The binder covered a mostly helical surface of a bacterial HEPN domain-containing protein, where exposed nonpolar side chains lay among charged ones and adjoining loops added polar groups.

Target sequence: MDEKIRYWVDIAEYDLATAEAMLKAERYLYVGFMCHQAIEKILKAHYQLMKGKMPPKTHNILFLLKETALFDSLSGQQKAFMEMLLPMNIETRYPEYRDRLFKSLDREKCSKILHETREMHAWIKEKLKEKQDVMQAQPKMS

The starting design was a nanobody of 113 residues: DVQLQASGGGSVQAGGSLRLSCVASQNIDDFVLLGWYRQVPGSQRERVALIVEDTTDYAGSVEGRFTISRDNAKNSIYLQMNNLKPEDSAVYYCRALDLDDYWGQGTQVTVSS

Predicted starting complex, target first:
């Protein structure tokens, strides 16, 4: 596995572990945020594999799904989950937005978000392995 | 509670242009996704154009012909549709997503050959 792709995979898994730690600590705002970050980074690993270059500085996971040719492979349920994750990226949000999100989250919701994030992460990681295997078995010069 | 009011639909001949507007009842600065979708009777609603964070996204069938934009001062989202084709005929719905998912009532676009 290319060192740059492994970088993205490793930090995505670190973010998932962080999300679980935040759930245990009842820091629900950061459960959602870390779930979003984990998905963004595993998609960036896929981008690095597909394009052979550094992913753009973006937090738009729908854009990354399109650029990695994964969007059309998603089920309706998976698409709905990815859209539900979009609000969880609180990095550049105004305080009022963060307050509304904080009030809307609880342990049950965050447990579900984390579970679905692990499922989506595993699905994307499986697609990454499938793409790596195809490229290894049938390398192309161009 | 956010209400979205879509307008600007109508009938036009192929090759023509229309501009759709969607006015929100509140400030749209914090919405994570703003967009336009369309639906033909008997089909699922499909993505047309989105603004997500700092990027725009277009369905392949409209890329280069349609342009999505926003005017935060007017709480409005726009879809400029150029070089319209009969295949573009549909009800067009605006959408705004933050923690909740809001949809406009739709505006009919009909493109005759």
């Amino acid at each position: 596995m290319d060192e740059k792709i492994r970088y993205w995979v490793d930090i995505a898994e670190y973010d998932l572990a962080t999300a679980e730690a935040m759930l245990k600590a009842e820091r629900y705002l950061y459960v959602g945020f870390m779930c979003h970050q984990a998905i963004e980074k595993i998609l960036k690993a896929h981008y690095q594999l597909m394009k052979g270059k550094m992913p753009p500085k973006t937090h738009n996971i729908l854009f990354l799904l399109k650029e990695t040719a994964l969007f059309d492979s998603l089920s309706g349920q998976q698409k709905a989950f990815m859209e539900m994750l979009l609000p969880m990226n609180i990095e550049t949000r105004y305080p009022e937005y963060r307050d509304r999100l904080f009030k809307s989250l609880d342990r049950e919701k965050c447990s579900k978000i984390l579970h679905e994030t692990r499922e989506m992460h595993a699905w994307i990681k499986e697609k990454l392995k499938e793409k790596q295997d195809v490229m290894q078995a049938q390398p192309k010069m161009s | 509670d956010v209400q979205l009011q879509a307008s600007g639909g109508g009938s036009v001949q192929a090759g023509g242009s229309l501009r759709l507007s969607c006015v929100a009842s509140q400030n749209i600065d914090d919405f994570v996704l703003l967009g336009w979708y369309r639906q033909v009777p008997g089909s699922q609603r499909e993505r047309v154009a989105l603004i997500v964070e700092d990027t725009t996204d277009y369905a392949g069938s409209v890329e280069g012909r349609f342009t999505i934009s926003r005017d935060n001062a007017k709480n409005s989202i726009y879809l400029q549709m150029n070089n319209l084709k009969p295949e573009d005929s549909a009800v067009y719905y605006c959408r705004a997503l933050d923690l909740d998912d809001y949809w406009g009532q739709g505006t009919q676009v009909t493109v005759s050959s």

Residues are numbered sequentially along each chain, rather than by an antibody scheme. All structures and changes in binding were computed, and none was checked by experiment. Each round made replacements in the template, meaning the best design up to that point, and was judged against it.

## Round 1: L33V+D98S

Owing to L33V+D98S, the modelled complex weakened. In the template, binder L33 in CDR1 rested against target L86, and binder D98 in CDR3 formed a salt bridge with target R100. Valine has less reach and serine has no charge, so either contact may have suffered, but the variant could not be placed reliably on the target.

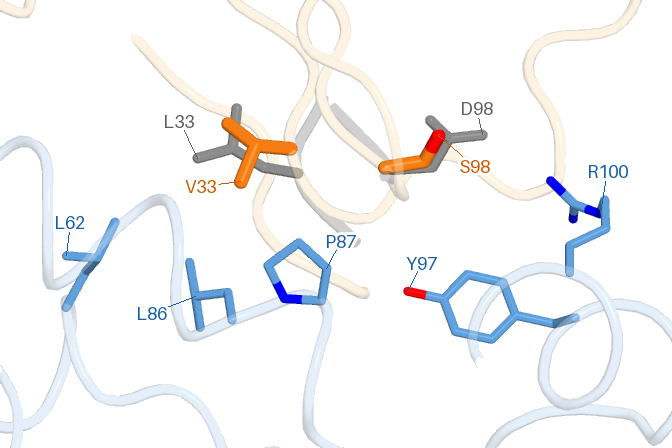
L33V+D98S near target L86, P87 and R100, with old side chains in gray, new ones in orange and target residues in blue. Dashes in these pictures mark polar contacts in a single prediction; the text follows the consensus of the predictions, so the two can differ.

## Round 2: V52T+Y58N

The V52T+Y58N variant was predicted to bind on par with the template and was not kept. In CDR2, threonine 52 traded valine's packing against target N60 and L86 for an extra hydrogen bond to N60. Backbone hydrogen bonds from binder positions 52 and 58 to target N60 and K66, respectively, survived, which may explain the tolerance.

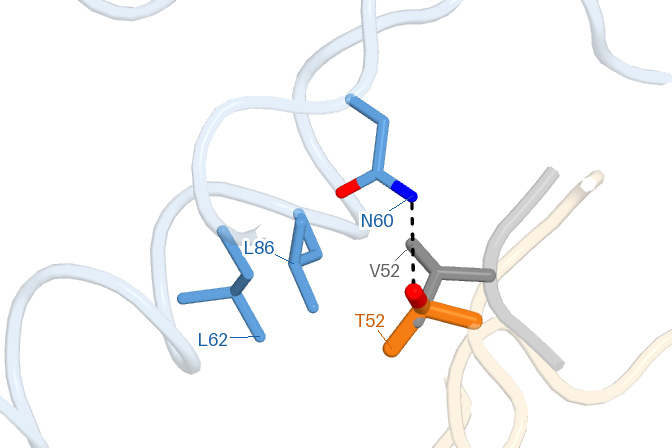
V52T beside target N60, L62 and L86.

## Round 3: L33F+Y58R

With L33F+Y58R in the binder, the complex was expected to form less readily. No dependable arrangement emerged. Phenylalanine may have crowded the spot where binder L33 met target L86, or arginine may have been repelled by target K66, which the backbone of binder Y58 had held.

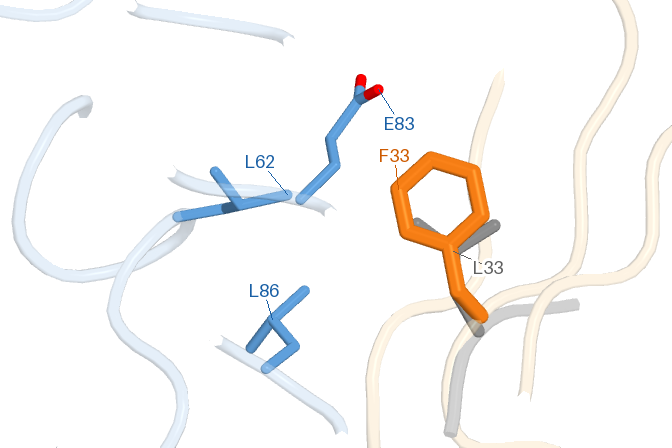
L33F with target L62, E83 and L86.

## Round 4: L33F+L99E

In the model, L33F+L99E appeared to leave the binder far worse at binding. Binder L99 had nestled against target Y97, R100 and L101. Burying a carboxylate in that largely nonpolar site would probably be costly, even beside an arginine. The variant's placement was uncertain, however, and L33F may have shared the blame.

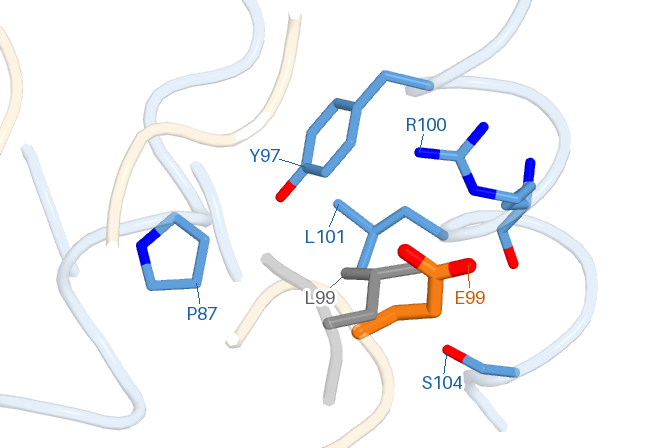
L99E among target Y97, R100 and L101.

## Round 5: E53I+D54F

Owing to E53I+D54F, the predicted complex weakened greatly. Two CDR2 acids became hydrophobic: binder E53, which had paired with target R93, and binder D54, which had no consistent partner. Losing the salt bridge and exposing greasy side chains were plausible causes, though there was no trustworthy structure to confirm either.

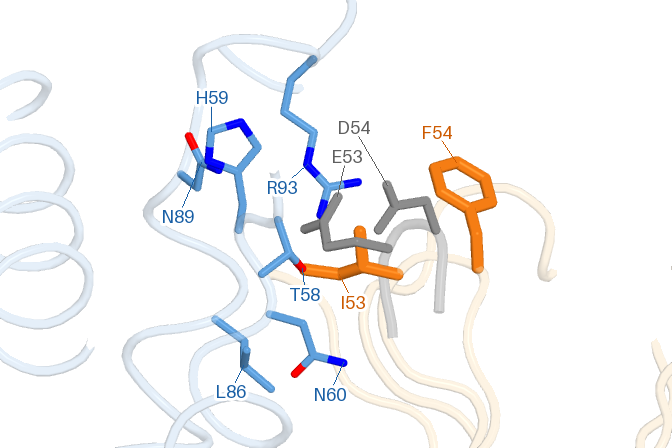
E53I+D54F near target H59, N60 and R93.

## Round 6: D30K+V32T+L99F

The D30K+V32T+L99F variant was computed to bind about as well as the template, which stayed in place. Binder F99 kept leucine's partners, while binder T32 still touched target L86 and P87 and now hydrogen-bonded to R93. Binder position 30 left target Y94 for R100, bringing like charges together. Binder L33 lost its contact with target L86, and binder V52 its backbone bond to target N60. Gains and losses may have cancelled.

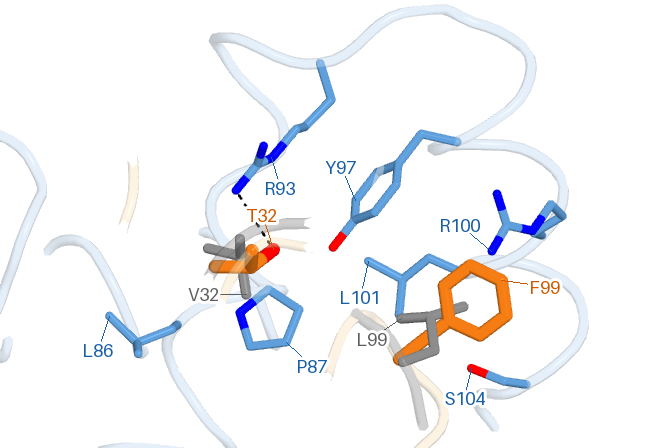
V32T and L99F with target L86, P87, R93, Y97, R100 and L101.

## Round 7: V32A+D98F

After V32A+D98F, the complex was predicted to form as readily as before, and the pair was not adopted. Binder F98 exchanged the salt bridge for packing against target P87, Y97, R100 and L101, while the smaller binder A32 no longer reached target R93. The nanobody shifted, and its D30 took over the pairing with target R100, perhaps compensating for the missing acid.

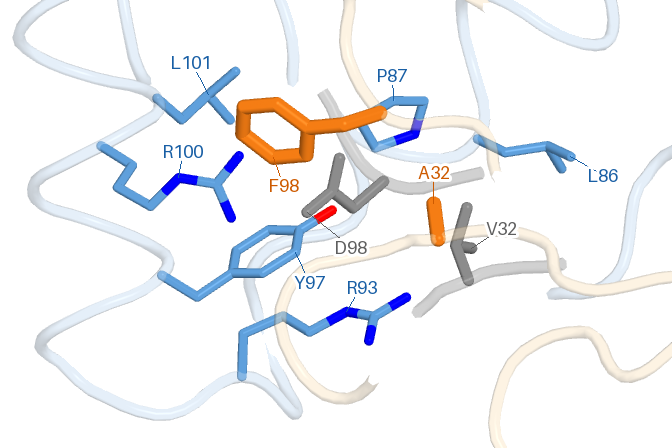
V32A+D98F against target L86, P87, Y97 and R100.

## Round 8: L97G+D98T

As modelled, L97G+D98T left the binder poorer at binding. Glycine removed the binder side chain that had leaned on target E83, and threonine removed the charge that had paired with target R100. Glycine may also have loosened CDR3, but the bound position was too uncertain to interpret.

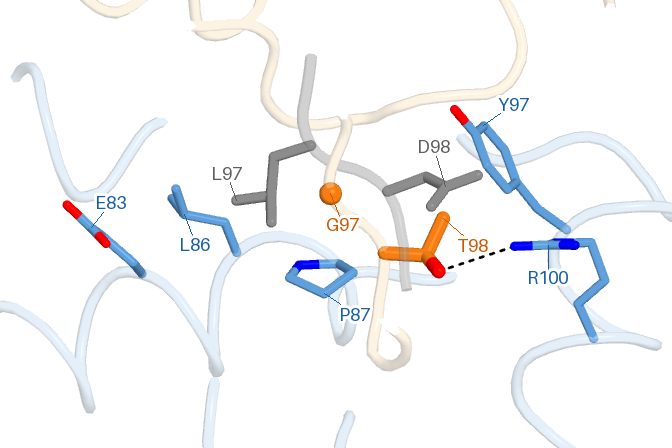
L97G+D98T near target E83, P87 and R100.

## Round 9: Y58D+D98Y

Owing to Y58D+D98Y, the computed complex weakened. Binder position 58 lost its backbone hydrogen bond and only grazed target K66. Binder Y98 lay against target Y97 and R100 without a salt bridge, and binder L33 came away from target L86. Unlike in round 7, no other acid picked up target R100, which may have mattered.

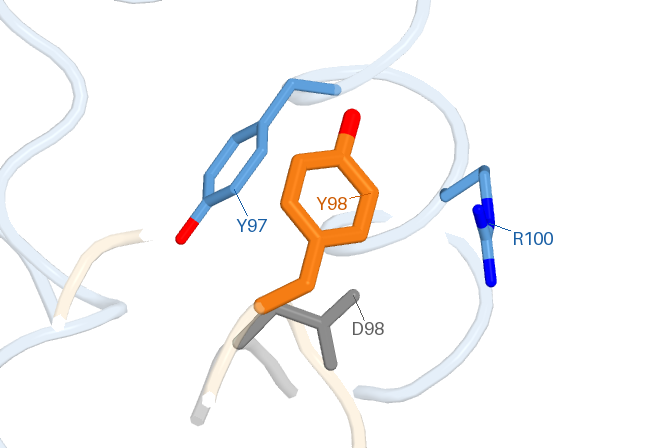
D98Y beside target Y97 and R100.

## Round 10: D29F+T55V

The D29F+T55V variant was predicted to bind more strongly and became the template. Binder T55 had hydrogen-bonded to target N60; valine, similar in size but nonpolar, packed against target N60, L62, F63 and K66. Binder F29 reached target Y94, where aspartate had made no lasting contact. Framework R47 of the binder also left target K66 and paired with D72, although it came close to the like charge of K79. Burying more nonpolar surface probably helped, but neither replacement was tested alone.

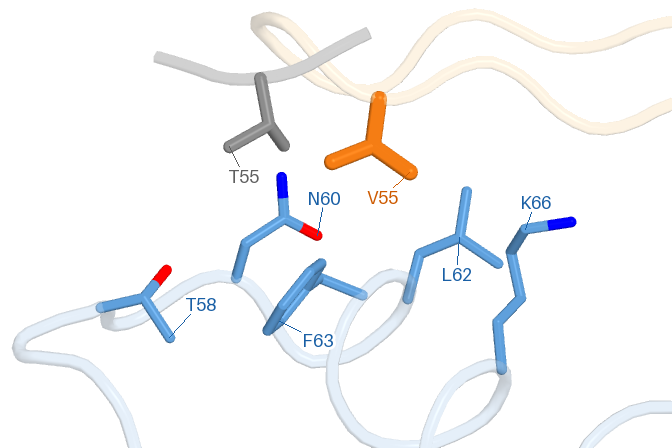
T55V among target N60, L62, F63 and K66.

## Round 11: V32Y+V55Y

With V32Y+V55Y, the complex was expected to form far less readily. Binder Y32 lost valine's contact with target P87, and binder Y55 lost those with target L62 and K66. Binder L33 also parted from target E83 and L86, and the bridge from binder R47 to target D72 broke. The rings were presumably too bulky and propped the surfaces apart.

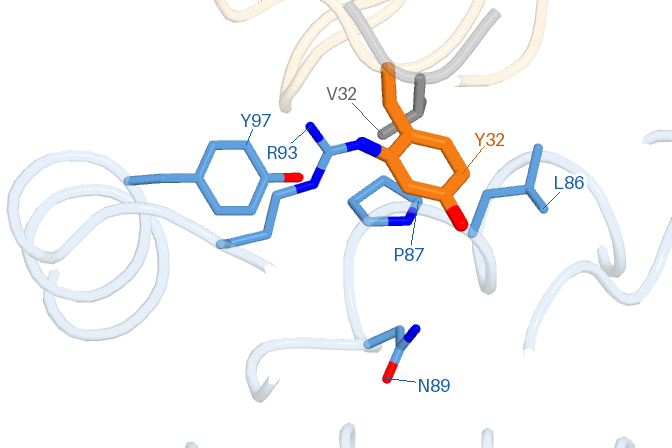
V32Y beside target L86, P87 and R93.

## Round 12: L97K+L99I

In the model, L97K+L99I appeared to make the nanobody a better binder, and both replacements were carried forward. Binder K97 lay against target P87, whereas leucine had touched E83. Binder I99 held on to target Y97, R100 and L101 but gave up P87, and binder R47 lost its bridge to target D72. Lysine may have suited the nearby acidic target E83, yet no salt bridge appeared, and the contacts did not clearly explain the gain.

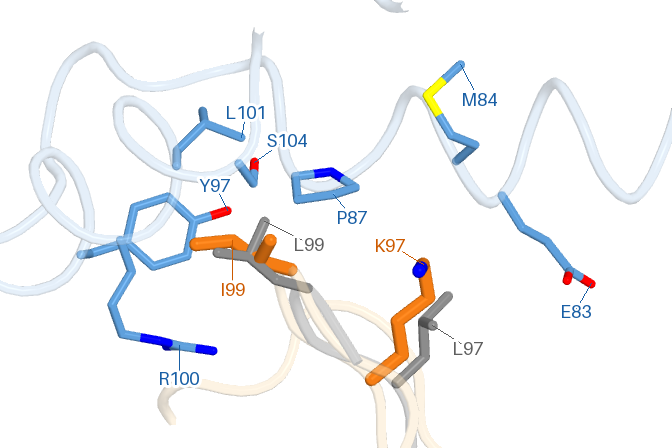
L97K+L99I with target E83, P87, Y97, R100 and L101.

## Round 13: D57N+K97R+D98E

Owing to D57N+K97R+D98E, the modelled complex weakened. Binder N57 touched target L62 and F71 but lacked aspartate's salt bridge to K66. The longer binder E98 kept its bridge to target R100, while binder D100 lost its own to that arginine. These losses may have outweighed the new contacts of binder R97, which packed against target E83 and M84 and hydrogen-bonded to the E83 backbone.

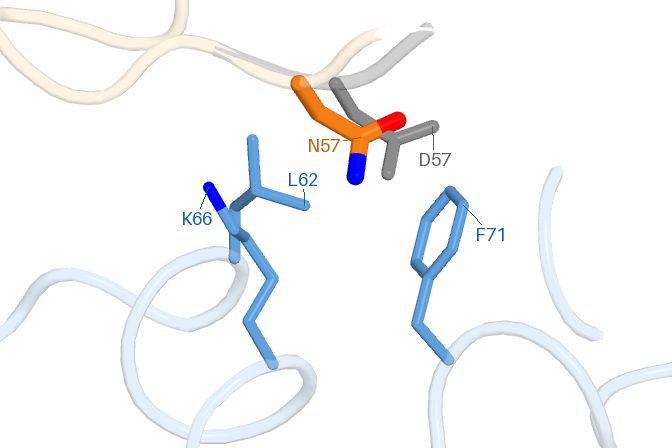
D57N near target L62, K66 and F71.

## Round 14: L50Y+D100N

The L50Y+D100N variant was predicted to bind more weakly than the template. Binder L50 had only brushed target E83, and tyrosine added packing against target L62 and F71. Binder N100, however, lost the salt bridge to target R100 and found no other partner. The missing charge seemed the simpler explanation, although a cost from the tyrosine could not be excluded.

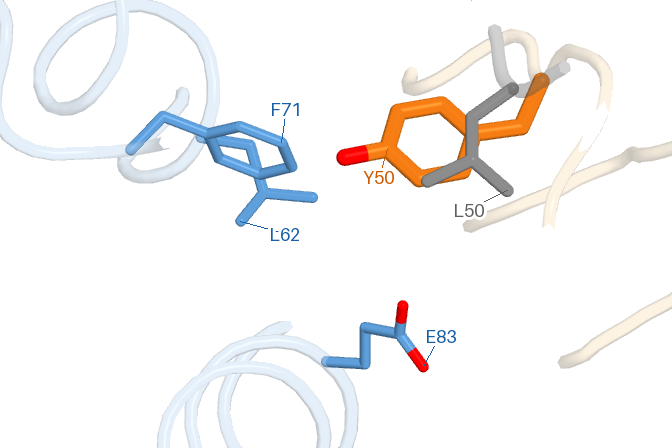
L50Y with target L62, F71 and E83.

## Round 15: K97Y+I99Y

Once the binder carried K97Y+I99Y, the complex was computed to form less readily. The tyrosine at binder position 97 touched target E83 and P87 but brought no positive charge. Binder Y99 left target Y97 and R100 for P87, M88 and S104, keeping only L101. Since phenylalanine had stayed in the original site in round 6, the hydroxyl or the second new ring may have displaced it.

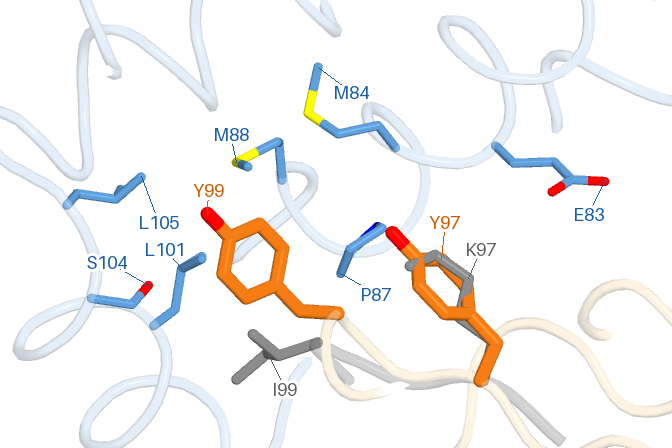
K97Y+I99Y among target E83, P87, M88, L101 and S104.

## Round 16: F31L+V32P+K97L

By prediction, F31L+V32P+K97L left the binder worse at binding. Binder L31 hardly reached the target, binder P32 added target R93 and Y97 to valine's partners, and binder position 97 returned from target P87 to E83. Binder E53 regained its bridge to target R93, but binder V55 and D57 lost their packing against target L62 and F71, respectively. Gains around CDR1 may have cost packing in CDR2, or the lysine may have been missed.

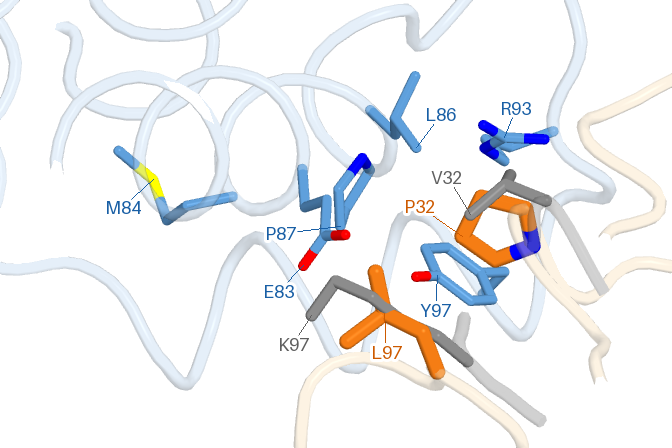
V32P and K97L near target E83, L86, P87, R93 and Y97.

## Round 17: T56S+D57Y+Y102W

Owing to T56S+D57Y+Y102W, the predicted complex strengthened, and all three were kept. Binder Y57 gave up the salt bridge to target K66 but spread across L62 and F71 and hydrogen-bonded to D72, a natural fit for a ring with a polar tip. Binder S56 gained a backbone hydrogen bond to target K66, and binder R47 now packed against target K79 and paired with E83. Binder W102, like the tyrosine before it, only skimmed target R100. The contacts pointed to CDR2, though no replacement was isolated.

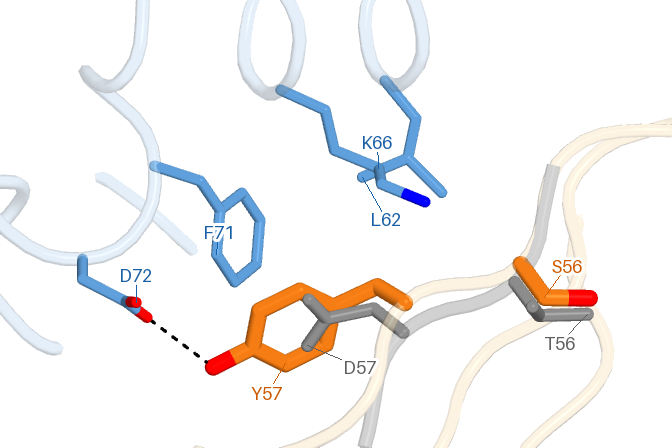
T56S and D57Y beside target L62, K66, F71 and D72.

## The resulting design

The best design came from round 17. It carried D29F+T55V+T56S+D57Y+L97K+L99I+Y102W and was predicted to bind far better than the starting nanobody.

Final sequence: DVQLQASGGGSVQAGGSLRLSCVASQNIFDFVLLGWYRQVPGSQRERVALIVEDVSYYAGSVEGRFTISRDNAKNSIYLQMNNLKPEDSAVYYCRAKDIDDWWGQGTQVTVSS

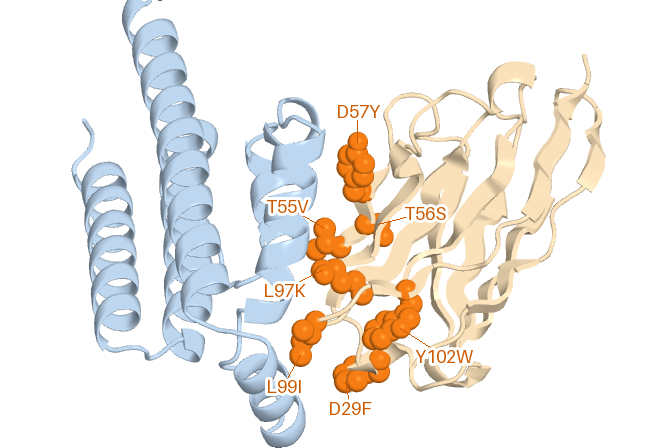
The whole final complex, with the target in pale blue, the binder in pale orange and side chains that differ from the start as orange spheres.

## What the predictions favored

The predictions favored compact nonpolar side chains at three sites: binder V32 and L33 over target L86 and P87, binder V55 against target L62 and F63, and binder I99 among target Y97, R100 and L101. Tyrosine suited binder position 57, beside target F71 and D72. Backbone hydrogen bonds from binder V52 and S56 held target N60 and K66.

Charge complemented that packing. Binder D98 and D100 paired with target R100, while binder R47 and R95 paired with target E83, with binder K97 packed alongside. The contacts of binder F29 and E53 did not persist in the final interface, so their roles were less certain.

Because replacements always came in groups, the cautions are inferences. The predictions argued against resizing binder L33, placing tyrosines at 32 and 55, making 53 and 54 hydrophobic, putting glycine at 97, or putting glutamate or tyrosine at 99. They also disfavored removing an acid from beside target R100 unless another took its place.